Shaping an antibody against a YabP/YqfC family sporulation protein

A tyrosine on one strand of our target, a YabP/YqfC family sporulation protein from unclassified Oscillospiraceae, meets both chains of our starting antibody Fv. Around it lie hydrophobic side chains, exposed backbone and two lysines. All structures and outcomes here are computed, not measured.

Target: MKHKISDSLRLPSDLTRGDMLVSVTGRHEIFVENYKGIIEYTDCRIMLSGKSGSVLLLGKGLSVVYYTGDEMKVEGTLDNICFLE

Starting design: VH: QVQLVQSGAEVKKPGSSVKVSCKASGGTFSNYGASWVRQAPGQGLEWMGGILSIFGVPNYAQKFQGRVTITADESTSTAYMELSSLRSEDTAVYYCARSLDLEHRNVFDVWGKGTTVTVSS VL: QSVLTQPPSVSAAPGQKVTISCSGSSSNDDDDGVSWYQQLPGTAPKLLIYDDDERPSGIPDRFSGSKSGTSATLGITGLQTGDEADYYCGTQGDNPNDILVFGGGTKLTVL

Predicted structure:
Amino acid sequence: MKHKISDSLRLPSDLTRGDMLVSVTGRHEIFVENYKGIIEYTDCRIMLSGKSGSVLLLGKGLSVVYYTGDEMKVEGTLDNICFLE
Amino acid sequence: QVQLVQSGAEVKKPGSSVKVSCKASGGTFSNYGASWVRQAPGQGLEWMGGILSIFGVPNYAQKFQGRVTITADESTSTAYMELSSLRSEDTAVYYCARSLDLEHRNVFDVWGKGTTVTVSS
Amino acid sequence: QSVLTQPPSVSAAPGQKVTISCSGSSSNDDDDGVSWYQQLPGTAPKLLIYDDDERPSGIPDRFSGSKSGTSATLGITGLQTGDEADYYCGTQGDNPNDILVFGGGTKLTVL
């Protein structure tokens, strides 16, 4: 199993059991872990599906810096994060 | 209905590079994933990488990191794959594919007919 | 790439049913949807199944999919000689950069 960035701090195992994790630095850097798919992808709305629900990122000038099968880094101005079923 | 139209066959020498194009005719790559899959003679399918064309953001299979570059031109609905430092083992048919949608970016329901790349000295 | 294991070949007579298995490693997430592709000789792959058991429009219901744990199965009933092809499963690989990995393929022969 590949070591994830969140695991570099030896976080509790319940943080790595498959729930989506959203990390935000200021309002401009968003890192999402454990997502499964992309539901919406615009410069103001990015919605990602996960194991048990979805995450909606709302903002302005949102762009994806890189992505993998389960990790995505987004930059821009973040206004809201919504956790949805 | 969309068709993926790929560039023609290529014969290349080892150490060179190849760039294959894929145009979405009668459609677009917007709001879809575009991907490249290769198949060496007598072998199985091998995913090389893909791109989110609307933002130009690629992702590459681990095996091809550093050798493959995937780009897209949204205005012409064309995706490109460039493979560098070619070896004889890169002789294959290279398929372009478009995803079902963004939610299924690794599921491909539209495929090009393939571009044969032959690497020989 | 991660390993998705398929039998190298299967065979059955016209009108019969066949199943093709696709097994991942124990580290694969069973939430990752499995897709199945048919490749007729000399042609590009064609999507048969996605999300384990969903058929895209135009695929007859004699093609079916299922998944249990890290093992997926493609079922084909009412076999026809035109079903003679290579069949590939695909899903997310163990390495996150490998957004898609394919199984090694199964050659179906219709006797």

Numbering runs sequentially along each chain. Antibody residues carry HC for heavy chain or LC for light chain, and unmarked residues belong to the target. Our tyrosine is Tyr67. CDR-H2 covers it and Tyr41, CDR-H3 pairs with the backbone of Ile38, CDR-L3 lies over Thr68 and Gly69, and the acidic CDR-L1 faces Lys36 and Lys51. Each mutant is compared with the working design, the best so far.

We begin in CDR-H2 with HC G50K + F55Y. The glycine grazes Tyr67, and the phenylalanine rests on Tyr41. This pair is expected to hurt badly. No reliable pose emerges, though burying a lysine's charge could be costly.

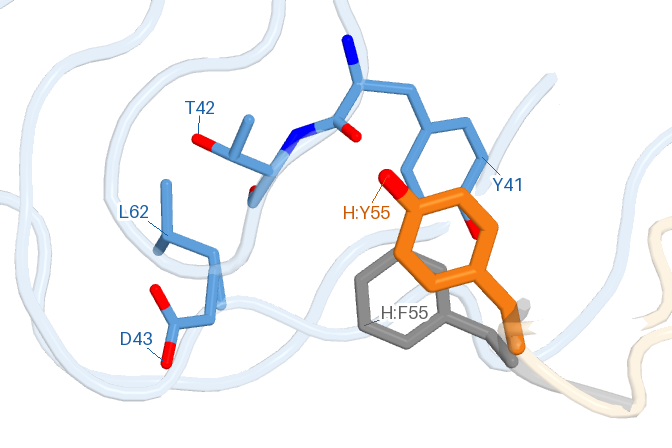
HC F55Y overlaid on the earlier pose near Tyr41, with the old side chain gray, the new one orange and target residues blue. These views use one predicted model apiece and draw its polar contacts as dashes; the text follows the consensus of the predictions, so the two can differ.

HC G50R + F55I changes the same neighbors of Tyr67 and Tyr41. It is expected to hurt, and the pose is again uncertain. Both mutants add a long cation and replace the phenylalanine, so we cannot separate those effects.

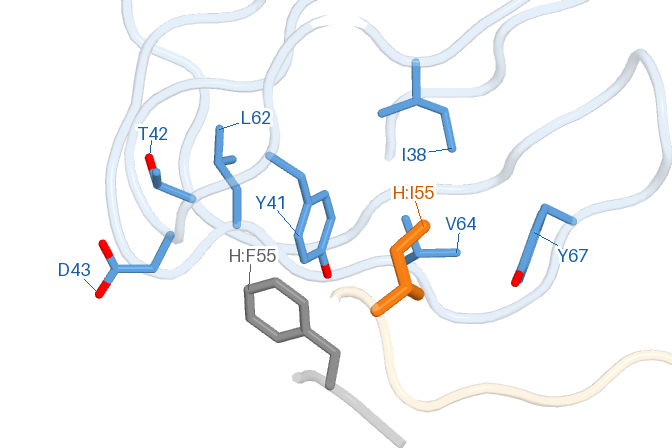
HC F55I near Ile38, Tyr41, Val64 and Tyr67.

Next is HC L52I + R105I. The leucine touches Ile38, Tyr41 and Tyr67. The CDR-H3 arginine lies against Tyr35 and hydrogen-bonds to it and to the backbone of Thr68 and Gly69. The pair is expected to help, and becomes the working design. Both isoleucines settle on Tyr67, HC Phe55 gains Tyr67 and Met72, and HC Val57 gains Val65. LC Asp29 loses its salt bridge to Lys36, and LC Pro96 leaves Asp70. Hydrophobic enclosure of Tyr67 may outweigh the lost polar bonds.

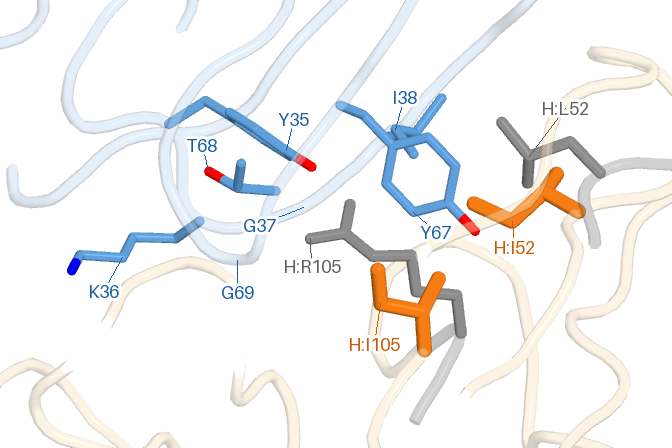
HC L52I + R105I with Tyr35, Ile38 and Tyr67.

HC I52S + V57I alters two residues on Tyr67, the valine also reaching Val65. We expect it to hurt severely. The complex cannot be placed with confidence; perhaps serine uncovers the ring, or the larger isoleucine crowds the strand.

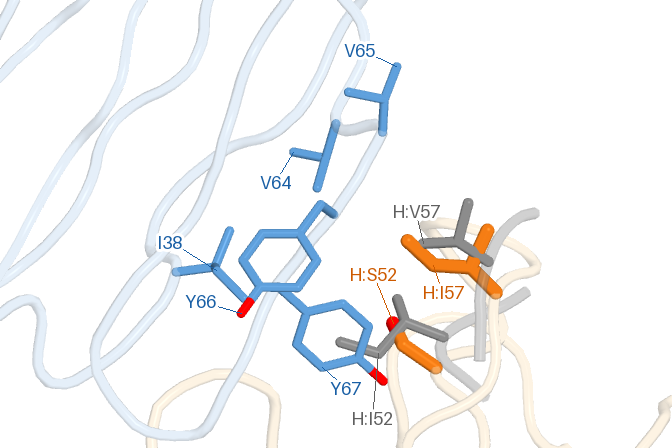
HC I52S + V57I beside Val65 and Tyr67.

Now take HC N59R + L102V. The asparagine touches Tyr67 and hydrogen-bonds to its backbone, while the CDR-H3 leucine now does the same with Ile38. These mutations are expected to hurt greatly. There is no dependable pose to inspect, but either could disturb a backbone anchor.

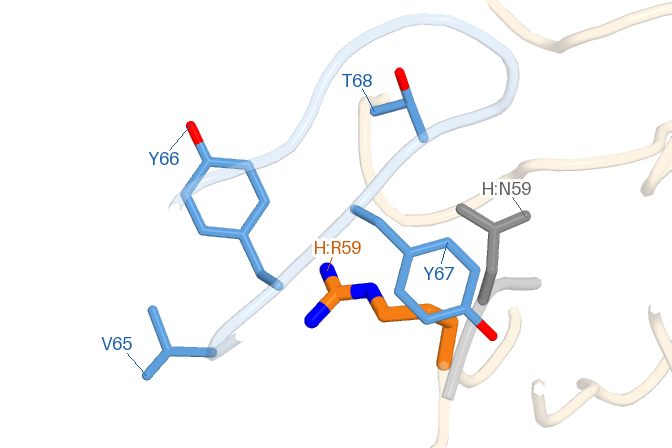
HC N59R near Tyr66, Tyr67 and Thr68.

HC I52S + L102F replaces the isoleucine on Tyr67 and the leucine on Ile38. It is expected to hurt badly, leaving the pose unresolved. Serine at HC 52 features in two large setbacks, which makes it suspect, although it never appears alone.

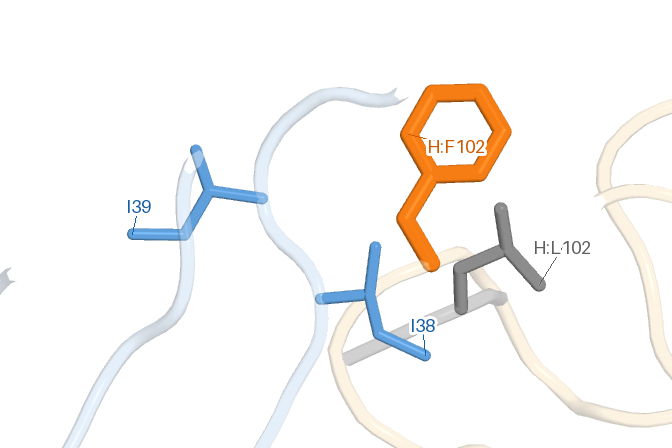
HC L102F overlaid on the earlier pose beside Ile38 and Ile39.

In HC G50Q + HC E103L + LC N28Y, the glycine skims Tyr67, the glutamate lies on Ile39, and the asparagine has no lasting partner. The trio is expected to help, and we carry it forward. HC Gln50 hydrogen-bonds to Tyr67, HC Leu103 covers Gly37 and Ile39, and LC Tyr28 remains unengaged. Leucine plausibly suits that nonpolar patch better than a carboxylate, and a neutral amide may fit beside Tyr67 more easily than a cation.

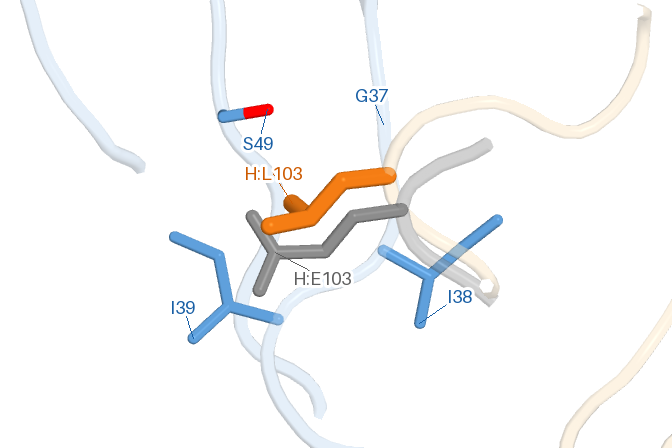
HC E103L with Gly37, Ile38 and Ile39.

HC I51L + L102I swaps isomers, at one position brushing Tyr67 and another holding Ile38. The swap is expected to hurt a great deal. HC Leu51 has no stable contact, HC Ile102 still touches Ile38 but lacks the backbone bond, and LC Asp32 loses its salt bridge to Lys36. Branching next to the backbone may spoil the pairing, as it might with valine earlier.

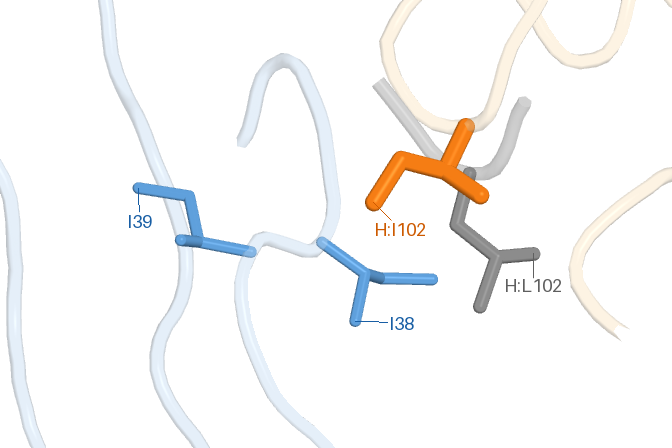
HC L102I beside Ile38 and Ile39.

Consider HC N59G + HC L103V + LC I99V. The asparagine bonds to Tyr67, the leucine covers Gly37 and Ile39, and the CDR-L3 isoleucine spans Tyr67 through Gly69. This is expected to hurt sharply. HC Gly59 loses the hydrogen bond, HC Val103 keeps only Ile39, and LC Val99 only Gly69. The shorter residues probably leave the interface underfilled.

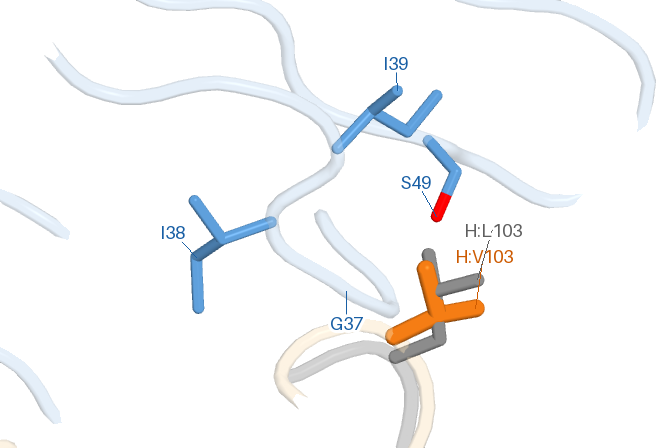
HC L103V near Gly37 and Ile39.

HC P58I + HC L103R + LC D31R changes a proline at the fringe of Tyr67, the leucine over Gly37 and Ile39, and an aspartate that touches Lys51 and forms a salt bridge with Lys36. It is expected to hurt heavily. No trustworthy pose results, but arginine seems a poor match for either a nonpolar patch or two lysines.

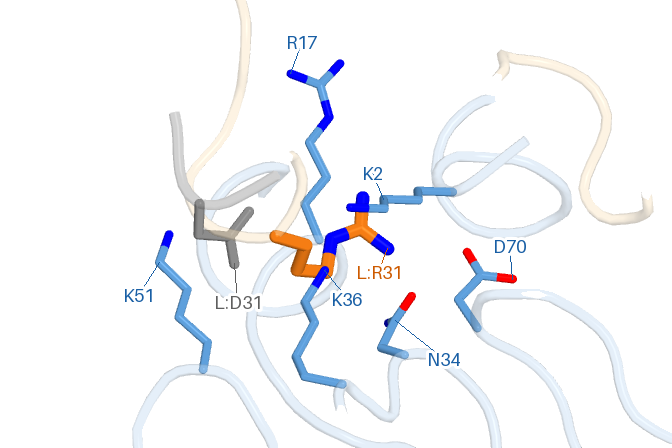
LC D31R overlaid on the earlier pose near Lys36 and Lys51.

HC P58R + HC L103A + LC D31E revisits those three positions and their partners. We again expect it to hurt greatly, and the pose is unsettled. Keeping the negative charge does not rescue this combination, where losing leucine's bulk or proline's rigidity may matter.

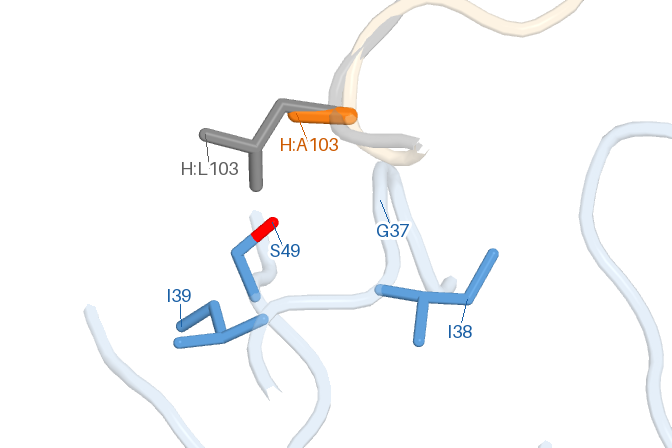
HC L103A overlaid on the earlier pose near Gly37 and Ile39.

With HC S53P + LC P96N, we replace a serine that has no regular contact and a proline that touches Thr68 and shares a backbone hydrogen bond with Gly69. The pair is expected to help, and joins the working design. HC Pro53 finds no partner, LC Asn96 only brushes Thr68, and LC Ile99 leaves Gly69. The contacts do not explain the gain, though proline might stiffen CDR-H2.

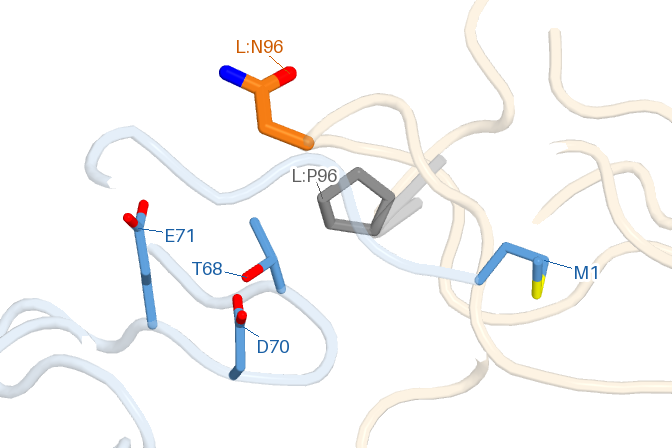
LC P96N near Thr68 and Asp70.

LC D29E + D32N + N96T involves two aspartates now without steady contacts and the asparagine grazing Thr68. It is expected to make little difference, so we leave it behind. LC Asn32 hydrogen-bonds to Lys36, while the other two hold nothing consistently. Such a bond may merely replace one to water.

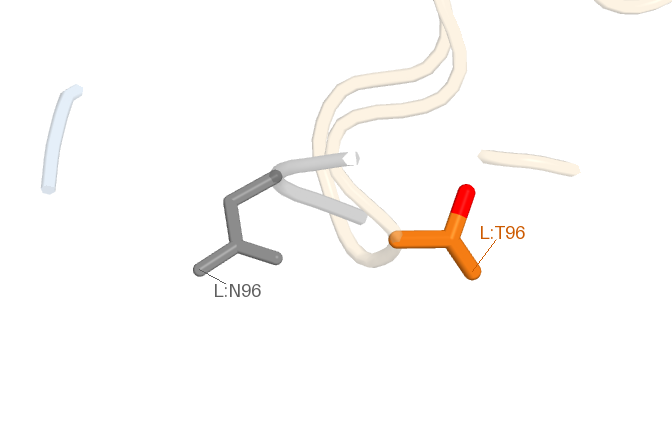
LC N96T, with the old binder overlaid on the new pose and no target residue close enough to draw.

In HC I54K + HC L102G + LC D94I, the isoleucine rests on Tyr41, the leucine holds Ile38, and the aspartate lacks a stable partner. The mutant is expected to hurt. HC Lys54 still meets Tyr41 and LC Ile94 stays free, while HC Gly102 keeps the backbone bond without the packing. HC Leu103 also loses Ile39, and LC Asp31 loses Lys51. This suggests that leucine's side chain contributes beyond the backbone pairing.

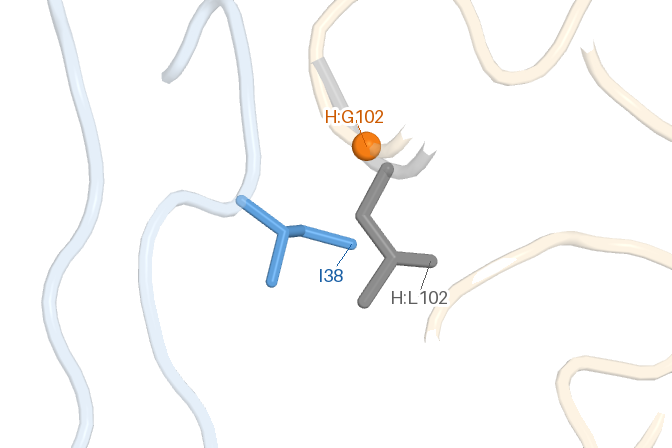
HC L102G beside Ile38.

LC D32N + N95D changes two residues without persistent target contacts. The expected effect is about neutral, and the working design stands. LC Asn32 again bonds to Lys36, but LC Asp31 stops packing against that lysine, and LC Asp95 stays unengaged. One contact may simply offset another.

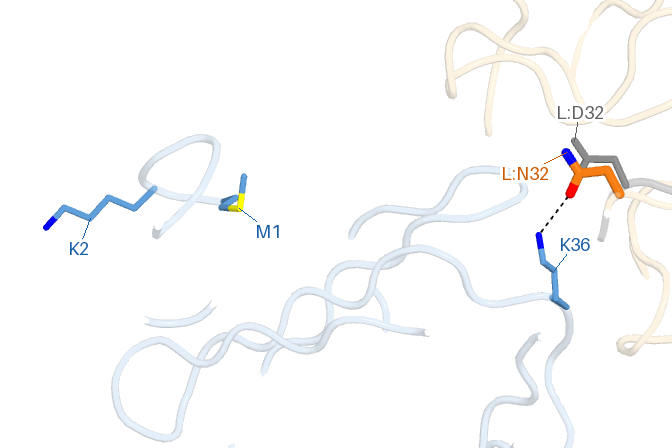
LC D32N near Lys36.

HC I51F + F55W + I105F enlarges three residues. HC Ile51 skims Tyr67, HC Ile105 leans on it, and HC Phe55 nestles among Ile38, Tyr41, Val64, Tyr67 and Met72. The mutations are expected to hurt severely. HC Trp55 keeps those partners, HC Phe105 adds Tyr35 and Gly69, and LC Ile99 regains Gly69, but HC Phe51 has no steady contact and HC Leu103 loses Ile39. Contacts alone hardly explain the drop; the added bulk may strain the loops.

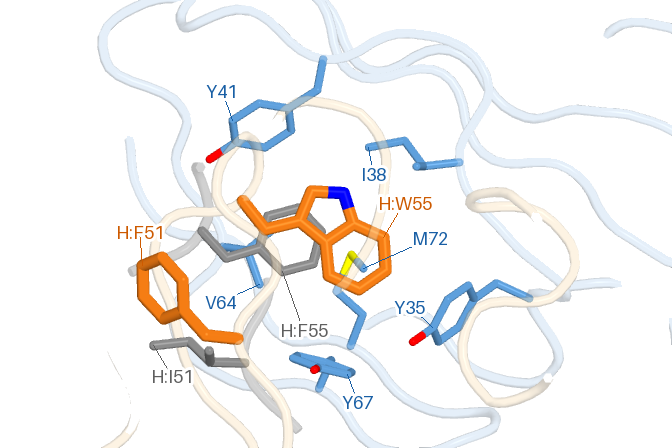
HC I51F + F55W with Ile38, Tyr41, Tyr67 and Met72.

The best design overall therefore carries HC G50Q + L52I + S53P + E103L + R105I and LC N28Y + P96N. It is predicted to be far better than the start, with a confidently modelled interface.

Final design: VH: QVQLVQSGAEVKKPGSSVKVSCKASGGTFSNYGASWVRQAPGQGLEWMGQIIPIFGVPNYAQKFQGRVTITADESTSTAYMELSSLRSEDTAVYYCARSLDLLHINVFDVWGKGTTVTVSS VL: QSVLTQPPSVSAAPGQKVTISCSGSSSYDDDDGVSWYQQLPGTAPKLLIYDDDERPSGIPDRFSGSKSGTSATLGITGLQTGDEADYYCGTQGDNNNDILVFGGGTKLTVL

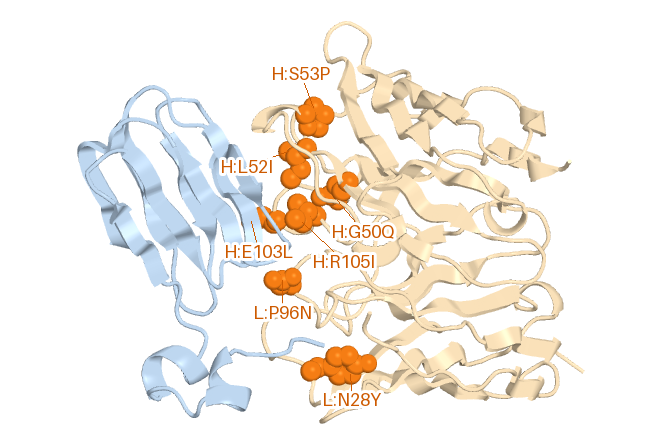
The whole final complex, with the target pale blue, the binder pale orange and side chains that differ from the start as orange spheres.

So what does this target want? The predictions favor a hydrophobic collar around Tyr67, made of HC Ile52, HC Phe55, HC Val57, HC Ile105 and LC Ile99, with neutral amides at HC 50 and HC 59 supplying hydrogen bonds. They favor leucine at HC 102, pairing with the Ile38 backbone, and leucine at HC 103, covering Gly37 and Ile39. At the edges, HC Ile54 rests on Tyr41, LC Gln92 on Gly69, and LC Asp31 beside the lysines, where an extra hydrogen bond brings no evident gain.

Because the mutations come in groups, the warnings apply to combinations. The predictions disfavor those that put positive charge beside Tyr67 or the lysines, shorten the packing side chains, replace HC Leu102, or load the center with larger aromatic rings.